User: The target is a bacterial DUF6362 domain-containing protein: MTQWTPSLVEERLAEAAFVLKRLPEPRRQGYFSVWPEVIHSFADKVGQEPKPMRVIPSPAAISRMEETLSWTVGLDPIDGKIVWLRAYGERWKAICWTVGLQRSAAHEHWLYALCMIAFRLNGRRLNRTLSKRKVIELAGASQR
The starting binder is an antibody Fv: VH: QVQLQESGPGLVKPSQTLSLTCSFSGFSLTPTYHLDGWIRQPSGKGLEWLAYIKYTGSTSYNPSLKSRLTISKDTSKNQVSLKITSVTAADTAVYFCARLETFGISYWGQGTLVTVSS VL: DIQMTQSTSSLSASVGDRVTITCRASQRINKFLAWYQQKPGKAVKLLIYYASILHSGVPSRFSGSGSGTDYTLTISSLQQEDFATYFCQQDLGYPETFGQGTKLEIK

The two are predicted to dock like this:
Amino acid sequence: MTQWTPSLVEERLAEAAFVLKRLPEPRRQGYFSVWPEVIHSFADKVGQEPKPMRVIPSPAAISRMEETLSWTVGLDPIDGKIVWLRAYGERWKAICWTVGLQRSAAHEHWLYALCMIAFRLNGRRLNRTLSKRKVIELAGASQR
Amino acid sequence: QVQLQESGPGLVKPSQTLSLTCSFSGFSLTPTYHLDGWIRQPSGKGLEWLAYIKYTGSTSYNPSLKSRLTISKDTSKNQVSLKITSVTAADTAVYFCARLETFGISYWGQGTLVTVSS
Amino acid sequence: DIQMTQSTSSLSASVGDRVTITCRASQRINKFLAWYQQKPGKAVKLLIYYASILHSGVPSRFSGSGSGTDYTLTISSLQQEDFATYFCQQDLGYPETFGQGTKLEIK
């Protein structure tokens, strides 16, 4: 059985963003109810002109994206926003501006969100009084 | 643990329809987002994806074969079926059913040989 | 279609050897690559996914690496049960495609 790590979670989120970018507009709209709000806004600003698709995502890639979209539904809205902006390839400076946080705080929120997703996927329940830094430490992700 | 077993005709004449069935058994560890489908391997050659059916029931086909393929799922029988119409000798292969759960194809059947011969 | 090329179709090695099998994609596949082991009469087994992540129950002597278009499967100390055919597969692009396979044989 593969144990989920924050790194694997991060990679799956990046894949999902990659797939979303390459879906035709009608199909992107079909995922509206599960899309995080920040992705709707960011996607509207990208691609001023039509571009031919170089790679059509595989059914496997689309299925993985659909699963991944569900992972952030229960997160704090700020954490979900940061996670998806990073997955979409946004620079830290722009993320900090968007969410109104300093770099160190935004980075901590991001890493915490990855760790929480990994713990939930592994079926672990954490003491709800733990700090974000302690959760990151428990996931083995402090040096990131 | 999920186990997969193919069943098929063994021998099919040219121009006929090839029908294959995959039976799933054991405890299902099925994630919500799995794909079930078919892969074939002609003798001494590589593997070729044919079709997947999604957990939602929607289907995907290899575009080079799409006009001849039909995949379907019977959840009450835990079965996934494939039909290939208008077969030729080029369709002679070992046919595998498969389940994709994460990044790859986590479960494969043992394969069933189908020979297309007059 | 994204073509997957395994330049070596057959490779001879002895128990205990370190073996490297290579796979090249016709375009960048961003690590969406899996490795499979096939033995006659047996179900195919998933070894590696996402280029480098070991599937559950696969021995630690197996490892994968690579990025972009070039990927490798390594067996660090070959065992008797490792003689088989190995396939790579990309699942980024439609349709999903496989390498032609590398057969690992007893020297």
């Amino acid at each position: 059985m593969t144990q989920w790590t924050p790194s694997l979670v991060e990679e799956r989120l990046a894949e999902a963003a990659f797939v979303l970018k390459r879906l035709p507009e009608p199909r992107r709209q079909g995922y509206f109810s599960v899309w995080p709000e920040v992705i709707h806004s960011f996607a509207d600003k990208v691609g001023q002109e039509p571009k031919p698709m170089r790679v059509i995502p595989s059914p496997a890639a689309i299925s993985r994206m659909e699963e991944t979209l569900s992972w952030t539904v229960g997160l704090d809205p700020i954490d979900g926003k940061i996670v998806w902006l990073r997955a979409y390839g946004e620079r830290w400076k722009a993320i900090c501006w968007t969410v109104g946080l300093q770099r160190s705080a935004a980075h901590e929120h991001w890493l915490y969100a990855l760790c929480m997703i990994a713990f939930r996927l592994n079926g672990r329940r954490l003491n709800r009084t733990l700090s974000k830094r302690k959760v990151i430490e428990l996931a083995g992700a402090s040096q990131r | 643990q999920v186990q997969l077993q193919e069943s098929g005709p063994g021998l099919v004449k040219p121009s006929q329809t090839l029908s294959l069935t995959c039976s799933f058994s054991g405890f299902s560890l099925t994630p919500t987002y799995h794909l079930d489908g078919w892969i074939r391997q002609p003798s001494g050659k590589g593997l070729e994806w044919l079709a997947y059916i999604k957990y939602t029931g929607s289907t995907s086909y290899n575009p080079s074969l799409k006009s001849r393929l039909t995949i379907s799922k019977d959840t009450s029988k835990n079965q996934v079926s494939l039909k290939i119409t208008s077969v030729t000798a080029a369709d002679t292969a070992v046919y595998f059913c498969a389940r994709l759960e994460t990044f790859g194809i986590s479960y494969w059947g043992q394969g069933t040989l189908v020979t297309v011969s007059s | 279609d994204i073509q997957m090329t395994q330049s070596t179709s057959s490779l001879s090695a002895s128990v205990g050897d370190r073996v490297t099998i290579t796979c090249r994609a016709s375009q960048r596949i961003n690590k969406f690559l899996a490795w499979y082991q096939q033995k006659p009469g047996k179900a195919v087994k998933l070894l590696i996914y996402y280029a480098s992540i070991l599937h559950s129950g696969v021995p630690s002597r197996f490892s994968g690496s690579g990025s972009g278009t070039d990927y490798t499967l390594t067996i660090s100390s070959l065992q008797q049960e490792d003689f088989a055919t190995y396939f790579c597969q990309q699942d980024l692009g439609y349709p999903e495609t496989f390498g032609q396979g590398t057969k690992l044989e007893i020297k």
Where do they meet?

Advisor: All structures and outcomes here are computed predictions, not experimental measurements. Numbering is sequential along each chain.

VH L35, W49 and S60 gather around target P59, while VH Y33, K54 and Y55 meet target E66 on the same helix. In CDR-L3, VL L92 and Y94 form backbone hydrogen bonds with target loop residues S58 and I56, and VL D91 makes a salt bridge with target R64. Other VL residues reach the target's N terminus and the helix carrying L8, E11 and E15.

User: The first step is Y to F at position 33 of VH. What happens?

Advisor: Predicted binding is weaker, so the starting sequence remains the working design. In CDR-H1, tyrosine lies against target E66 and E67, and its backbone hydrogen bonds to target S63. Phenylalanine keeps the packing but loses that bond, and VL Y49 loses contact with target T2. Neither lost interaction involves the deleted hydroxyl, so a shift in the overall pose may be responsible.

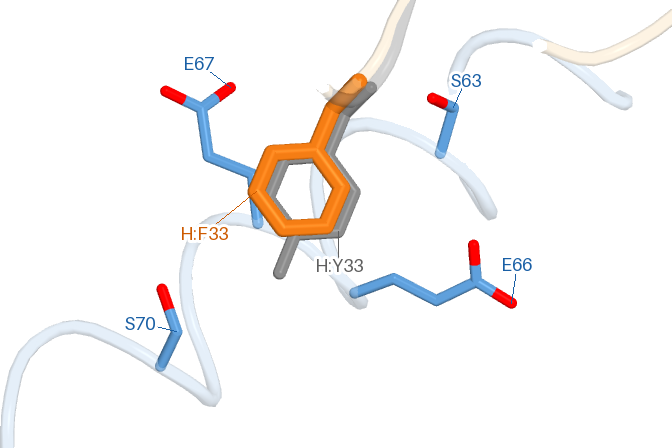
Y to F at position 33 of VH, with the old side chain gray, the new one orange, and target S63, E66, E67 and S70 blue. Each close-up shows one of several predicted models, with close polar atoms joined by dashes; the text goes by what most predictions agree on, which may be fewer bonds.

User: What about E to W at position 96 of VL?

Advisor: That brings a large predicted loss, and glutamate stays. This CDR-L3 residue rests against target S58. The tryptophan variant cannot be placed reliably on the target, so its contacts are unknown. One plausible reading is that the bulky ring finds no room beside the target loop.

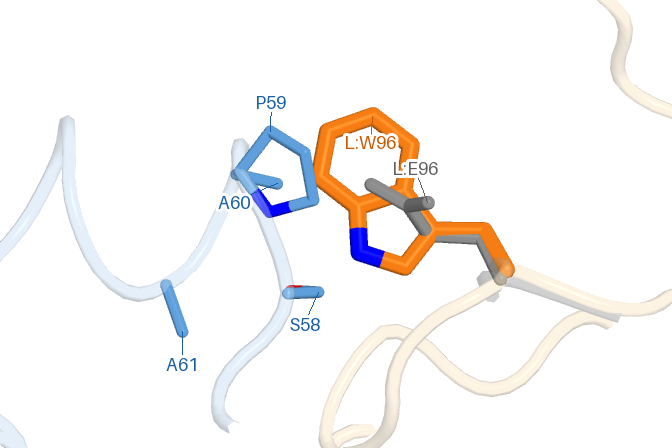
E to W at position 96 of VL, overlaid on the earlier design's pose, with target S58, P59, A60 and A61.

User: And S to V at position 56 of VL?

Advisor: Predicted affinity falls, and the mutation is dropped. Serine in CDR-L2 sits against target M1 and hydrogen bonds to its backbone. Valine has no hydroxyl for that bond and only grazes M1. Elsewhere, VH W49 loses its packing with target P59, as does VL D91 with target A60. The small polar side chain may help hold the wider interface in place.

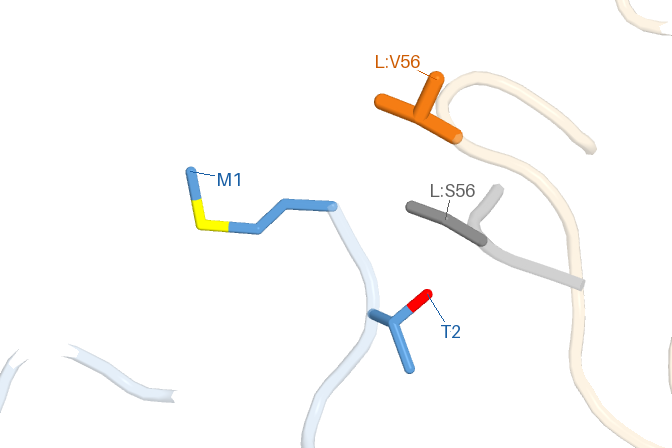
S to V at position 56 of VL, beside target M1 and T2.

User: How does Y to S at position 94 of VL fare?

Advisor: It comes out ahead in the prediction and becomes the working design. Tyrosine in CDR-L3 touches target I56 and P59. Serine gives up P59 but keeps both the packing and the backbone-to-backbone hydrogen bond with I56. That bond needs no ring, and a smaller side chain may let the two loops settle together more easily.

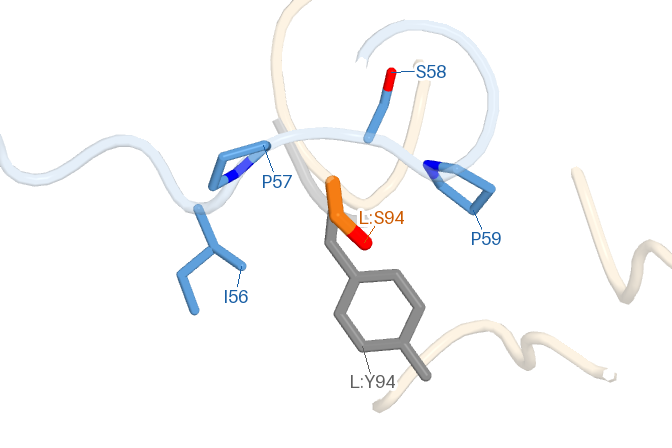
Y to S at position 94 of VL, with target I56, P57, S58 and P59.

User: This step pairs Y to V at position 33 with L to D at position 35, both in VH. What is the result?

Advisor: Predicted binding is far weaker, and neither mutation is kept. In the working design, VH Y33 meets target S63, E66 and E67, and VH L35 covers target P59. The variant has no dependable modelled arrangement. Putting a charged aspartate against a nonpolar proline could be costly, but its effect cannot be separated from the valine's.

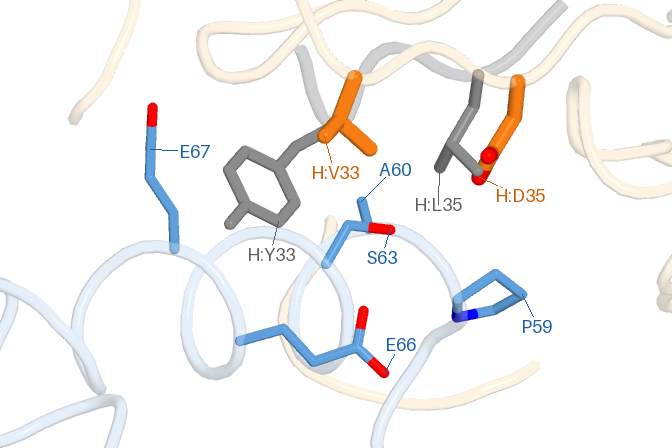
Y to V at position 33 and L to D at position 35 of VH, with target P59, A60, S63, E66 and E67.

User: What does L to R at position 100 of VH do?

Advisor: Predicted affinity rises, so VH R100 joins VL S94 in the working design. Like leucine, this CDR-H3 arginine packs against target A60, although it also brings a positive charge near target R64, which is normally unfavorable. Nearby, VH T102 gains packing with target S63 and a hydrogen bond to target E67, while VH F103 leaves target L8. The benefit may come from a repositioned loop that outweighs the repulsion.

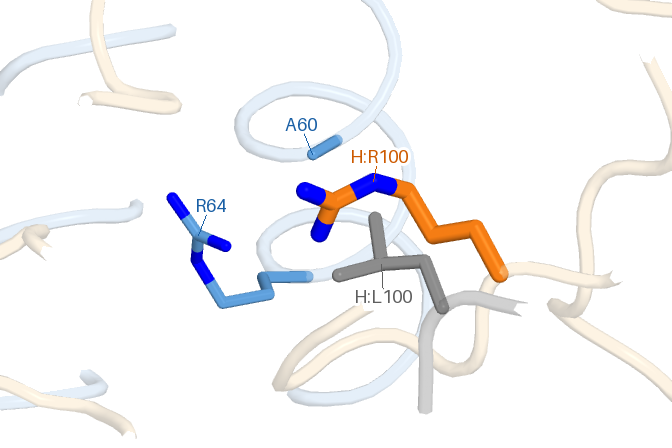
L to R at position 100 of VH, near target A60 and R64.

User: Suppose Y to F at position 33 of VH comes together with K to I at position 31 of VL?

Advisor: The pair gives a predicted gain, and both are carried forward. VH F33 keeps the packing with target E66 and E67 and, this time, the backbone bond to target S63. In CDR-L1, lysine scarcely reaches target E11, whereas isoleucine lies against it, presumably along its nonpolar portion. VL Y50 moves from target E11 to pack against target R12 and R64, hydrogen bonding to R12.

The phenylalanine mutation alone is a predicted loss on the starting design, but the background has since changed, so neither mutation can take sole credit.

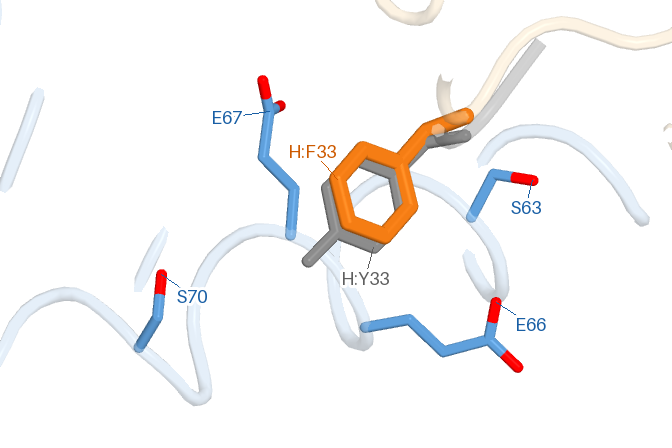
Y to F at position 33 of VH, with target S63, E66, E67 and S70.

User: What follows from K to E at position 54 of VH?

Advisor: Predicted binding is about the same, and lysine stays. Its salt bridge from CDR-H2 to target E66 gives way to neighboring negative charges. That would ordinarily hurt, so the contacts do not explain the result.

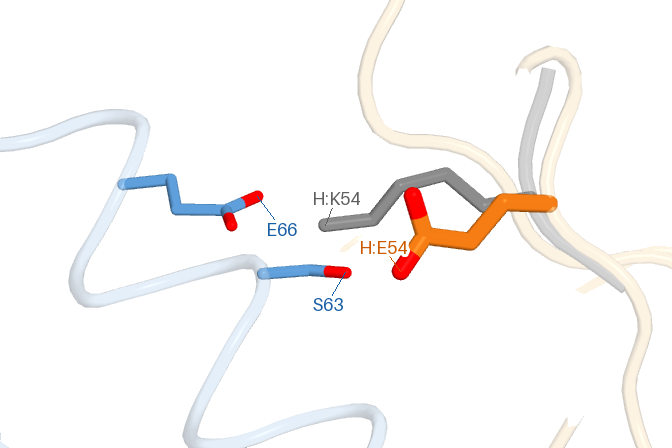
K to E at position 54 of VH, near target S63 and E66.

User: And Y to F at position 50 of VL?

Advisor: The prediction is essentially level, leaving tyrosine in place. Either ring in this CDR-L2 position lies against target L8, R12 and R64. Phenylalanine lacks the hydrogen bond to R12, which suggests that the hydroxyl adds little.

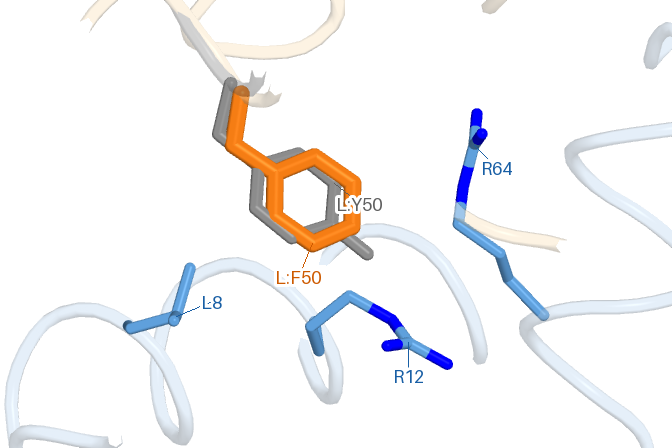
Y to F at position 50 of VL, among target L8, R12 and R64.

User: How about F to A at position 33 of VH?

Advisor: There is no clear predicted gain or loss, so the working design keeps phenylalanine. Alanine loses the packing with target E66 and E67 and the backbone bond to target S63, only brushing S63 and E67. VH T102 now packs against E67 and may compensate. In this background, the ring appears dispensable.

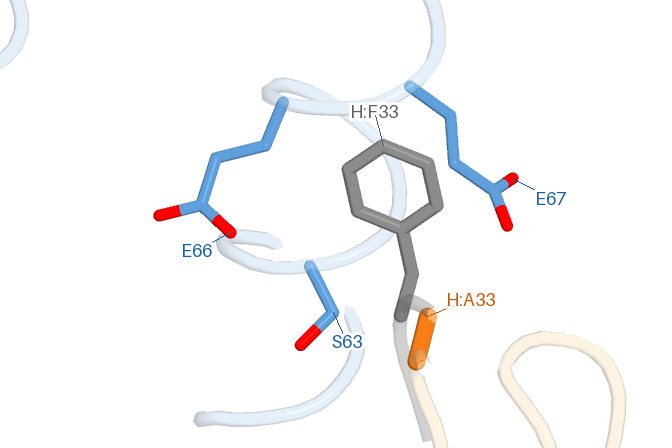
F to A at position 33 of VH, with target S63, E66 and E67.

User: This step combines F to Y at position 32 and G to K at position 93, both in VL. How does it compare?

Advisor: Predicted affinity holds about steady, and neither is adopted. In CDR-L1, tyrosine keeps phenylalanine's contacts with target E15 and R64, adding packing with target E11 and a hydrogen bond to its backbone. In CDR-L3, glycine skims the target loop from V55 to S58, while lysine rests on target F18 and V55. The added contacts bring no evident net benefit, perhaps because burying polar groups also carries a cost.

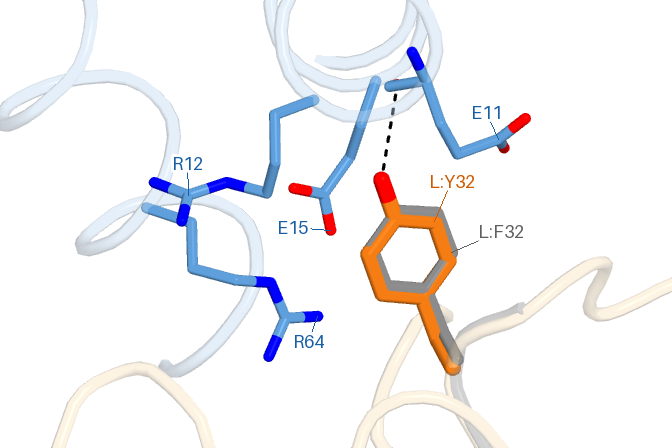
F to Y at position 32 of VL, with target E11, R12, E15 and R64.

User: What happens with K to H at position 54 of VH?

Advisor: It comes out roughly even in the prediction, and lysine remains. Histidine replaces the salt bridge to target E66 with a hydrogen bond. Since lysine, glutamate and histidine fare alike, charge here seems to matter little.

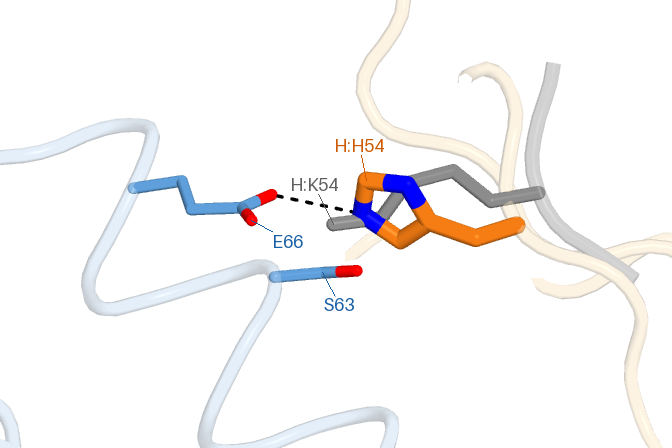
K to H at position 54 of VH, beside target S63 and E66.

User: And S to V at position 94 of VL?

Advisor: Predicted binding hardly changes, so serine stays. Valine preserves the backbone bond and packing with target I56 and adds contact with target P59. Tyrosine also reaches P59, so its disadvantage more likely comes from bulk than from that contact.

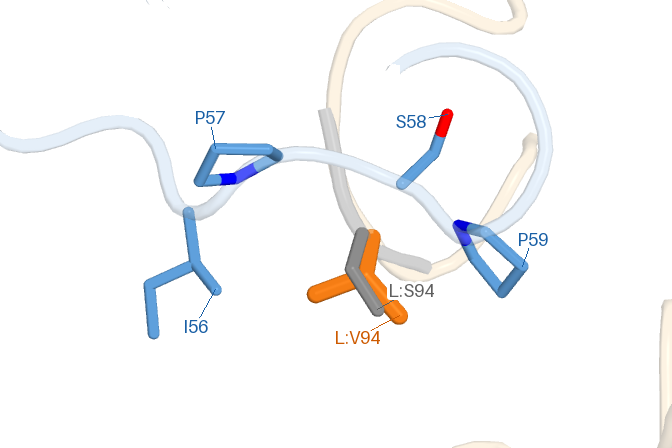
S to V at position 94 of VL, with target I56, P57, S58 and P59.

User: What does Y to E at position 50 of VL give?

Advisor: It comes out behind in the prediction and is set aside. Glutamate forms a salt bridge with target R12 but gives up tyrosine's packing against target L8, R12 and R64. VL I53 picks up contact with L8, apparently without making up the difference. Given that phenylalanine is tolerated, a ring spread across leucine and arginine side chains seems worth more here than a complementary charge.

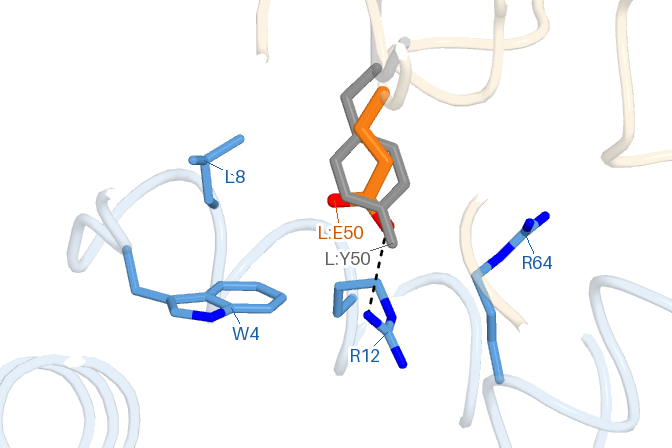
Y to E at position 50 of VL, with target W4, L8, R12 and R64.

User: Which design is best overall?

Advisor: The working design with VH F33 and R100 and VL I31 and S94. Its predicted binding is far stronger than the starting design's, and its interface is modelled with confidence.

Its sequence is: VH: QVQLQESGPGLVKPSQTLSLTCSFSGFSLTPTFHLDGWIRQPSGKGLEWLAYIKYTGSTSYNPSLKSRLTISKDTSKNQVSLKITSVTAADTAVYFCARRETFGISYWGQGTLVTVSS VL: DIQMTQSTSSLSASVGDRVTITCRASQRINIFLAWYQQKPGKAVKLLIYYASILHSGVPSRFSGSGSGTDYTLTISSLQQEDFATYFCQQDLGSPETFGQGTKLEIK

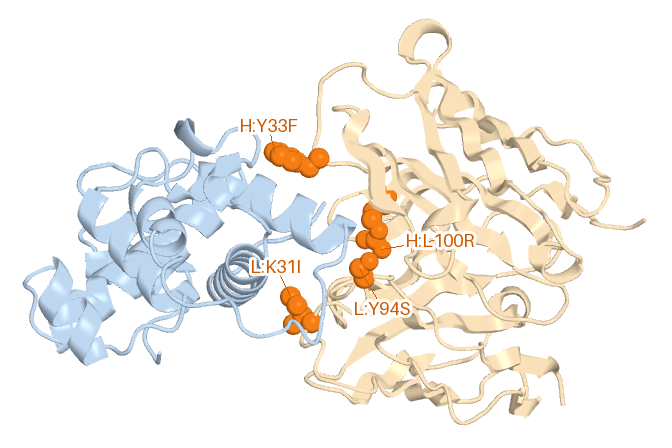
The final complex, with the target pale blue, the binder pale orange and side chains that differ from the start as orange spheres.

User: What does this target want from a binder?

Advisor: The favored design pairs the CDR-L3 backbone with target I56 and S58, sets VL D91 against target R64, and surrounds target P59 with VH L35, W49, Y52 and S60, though most of these positions are not tested individually.

The predictions favor a compact side chain at VL 94, an aromatic ring at VL 50, and serine at VL 56 for the backbone of target M1. They also favor arginine at VH 100, with VH T102 reaching the target helix, and VH F33 together with VL I31. VH 54 tolerates either charge, and VH 33 accepts alanine in the final background.

They disfavor large rings at VL 94 and 96, valine at VL 56, glutamate at VL 50, and VH V33 combined with D35.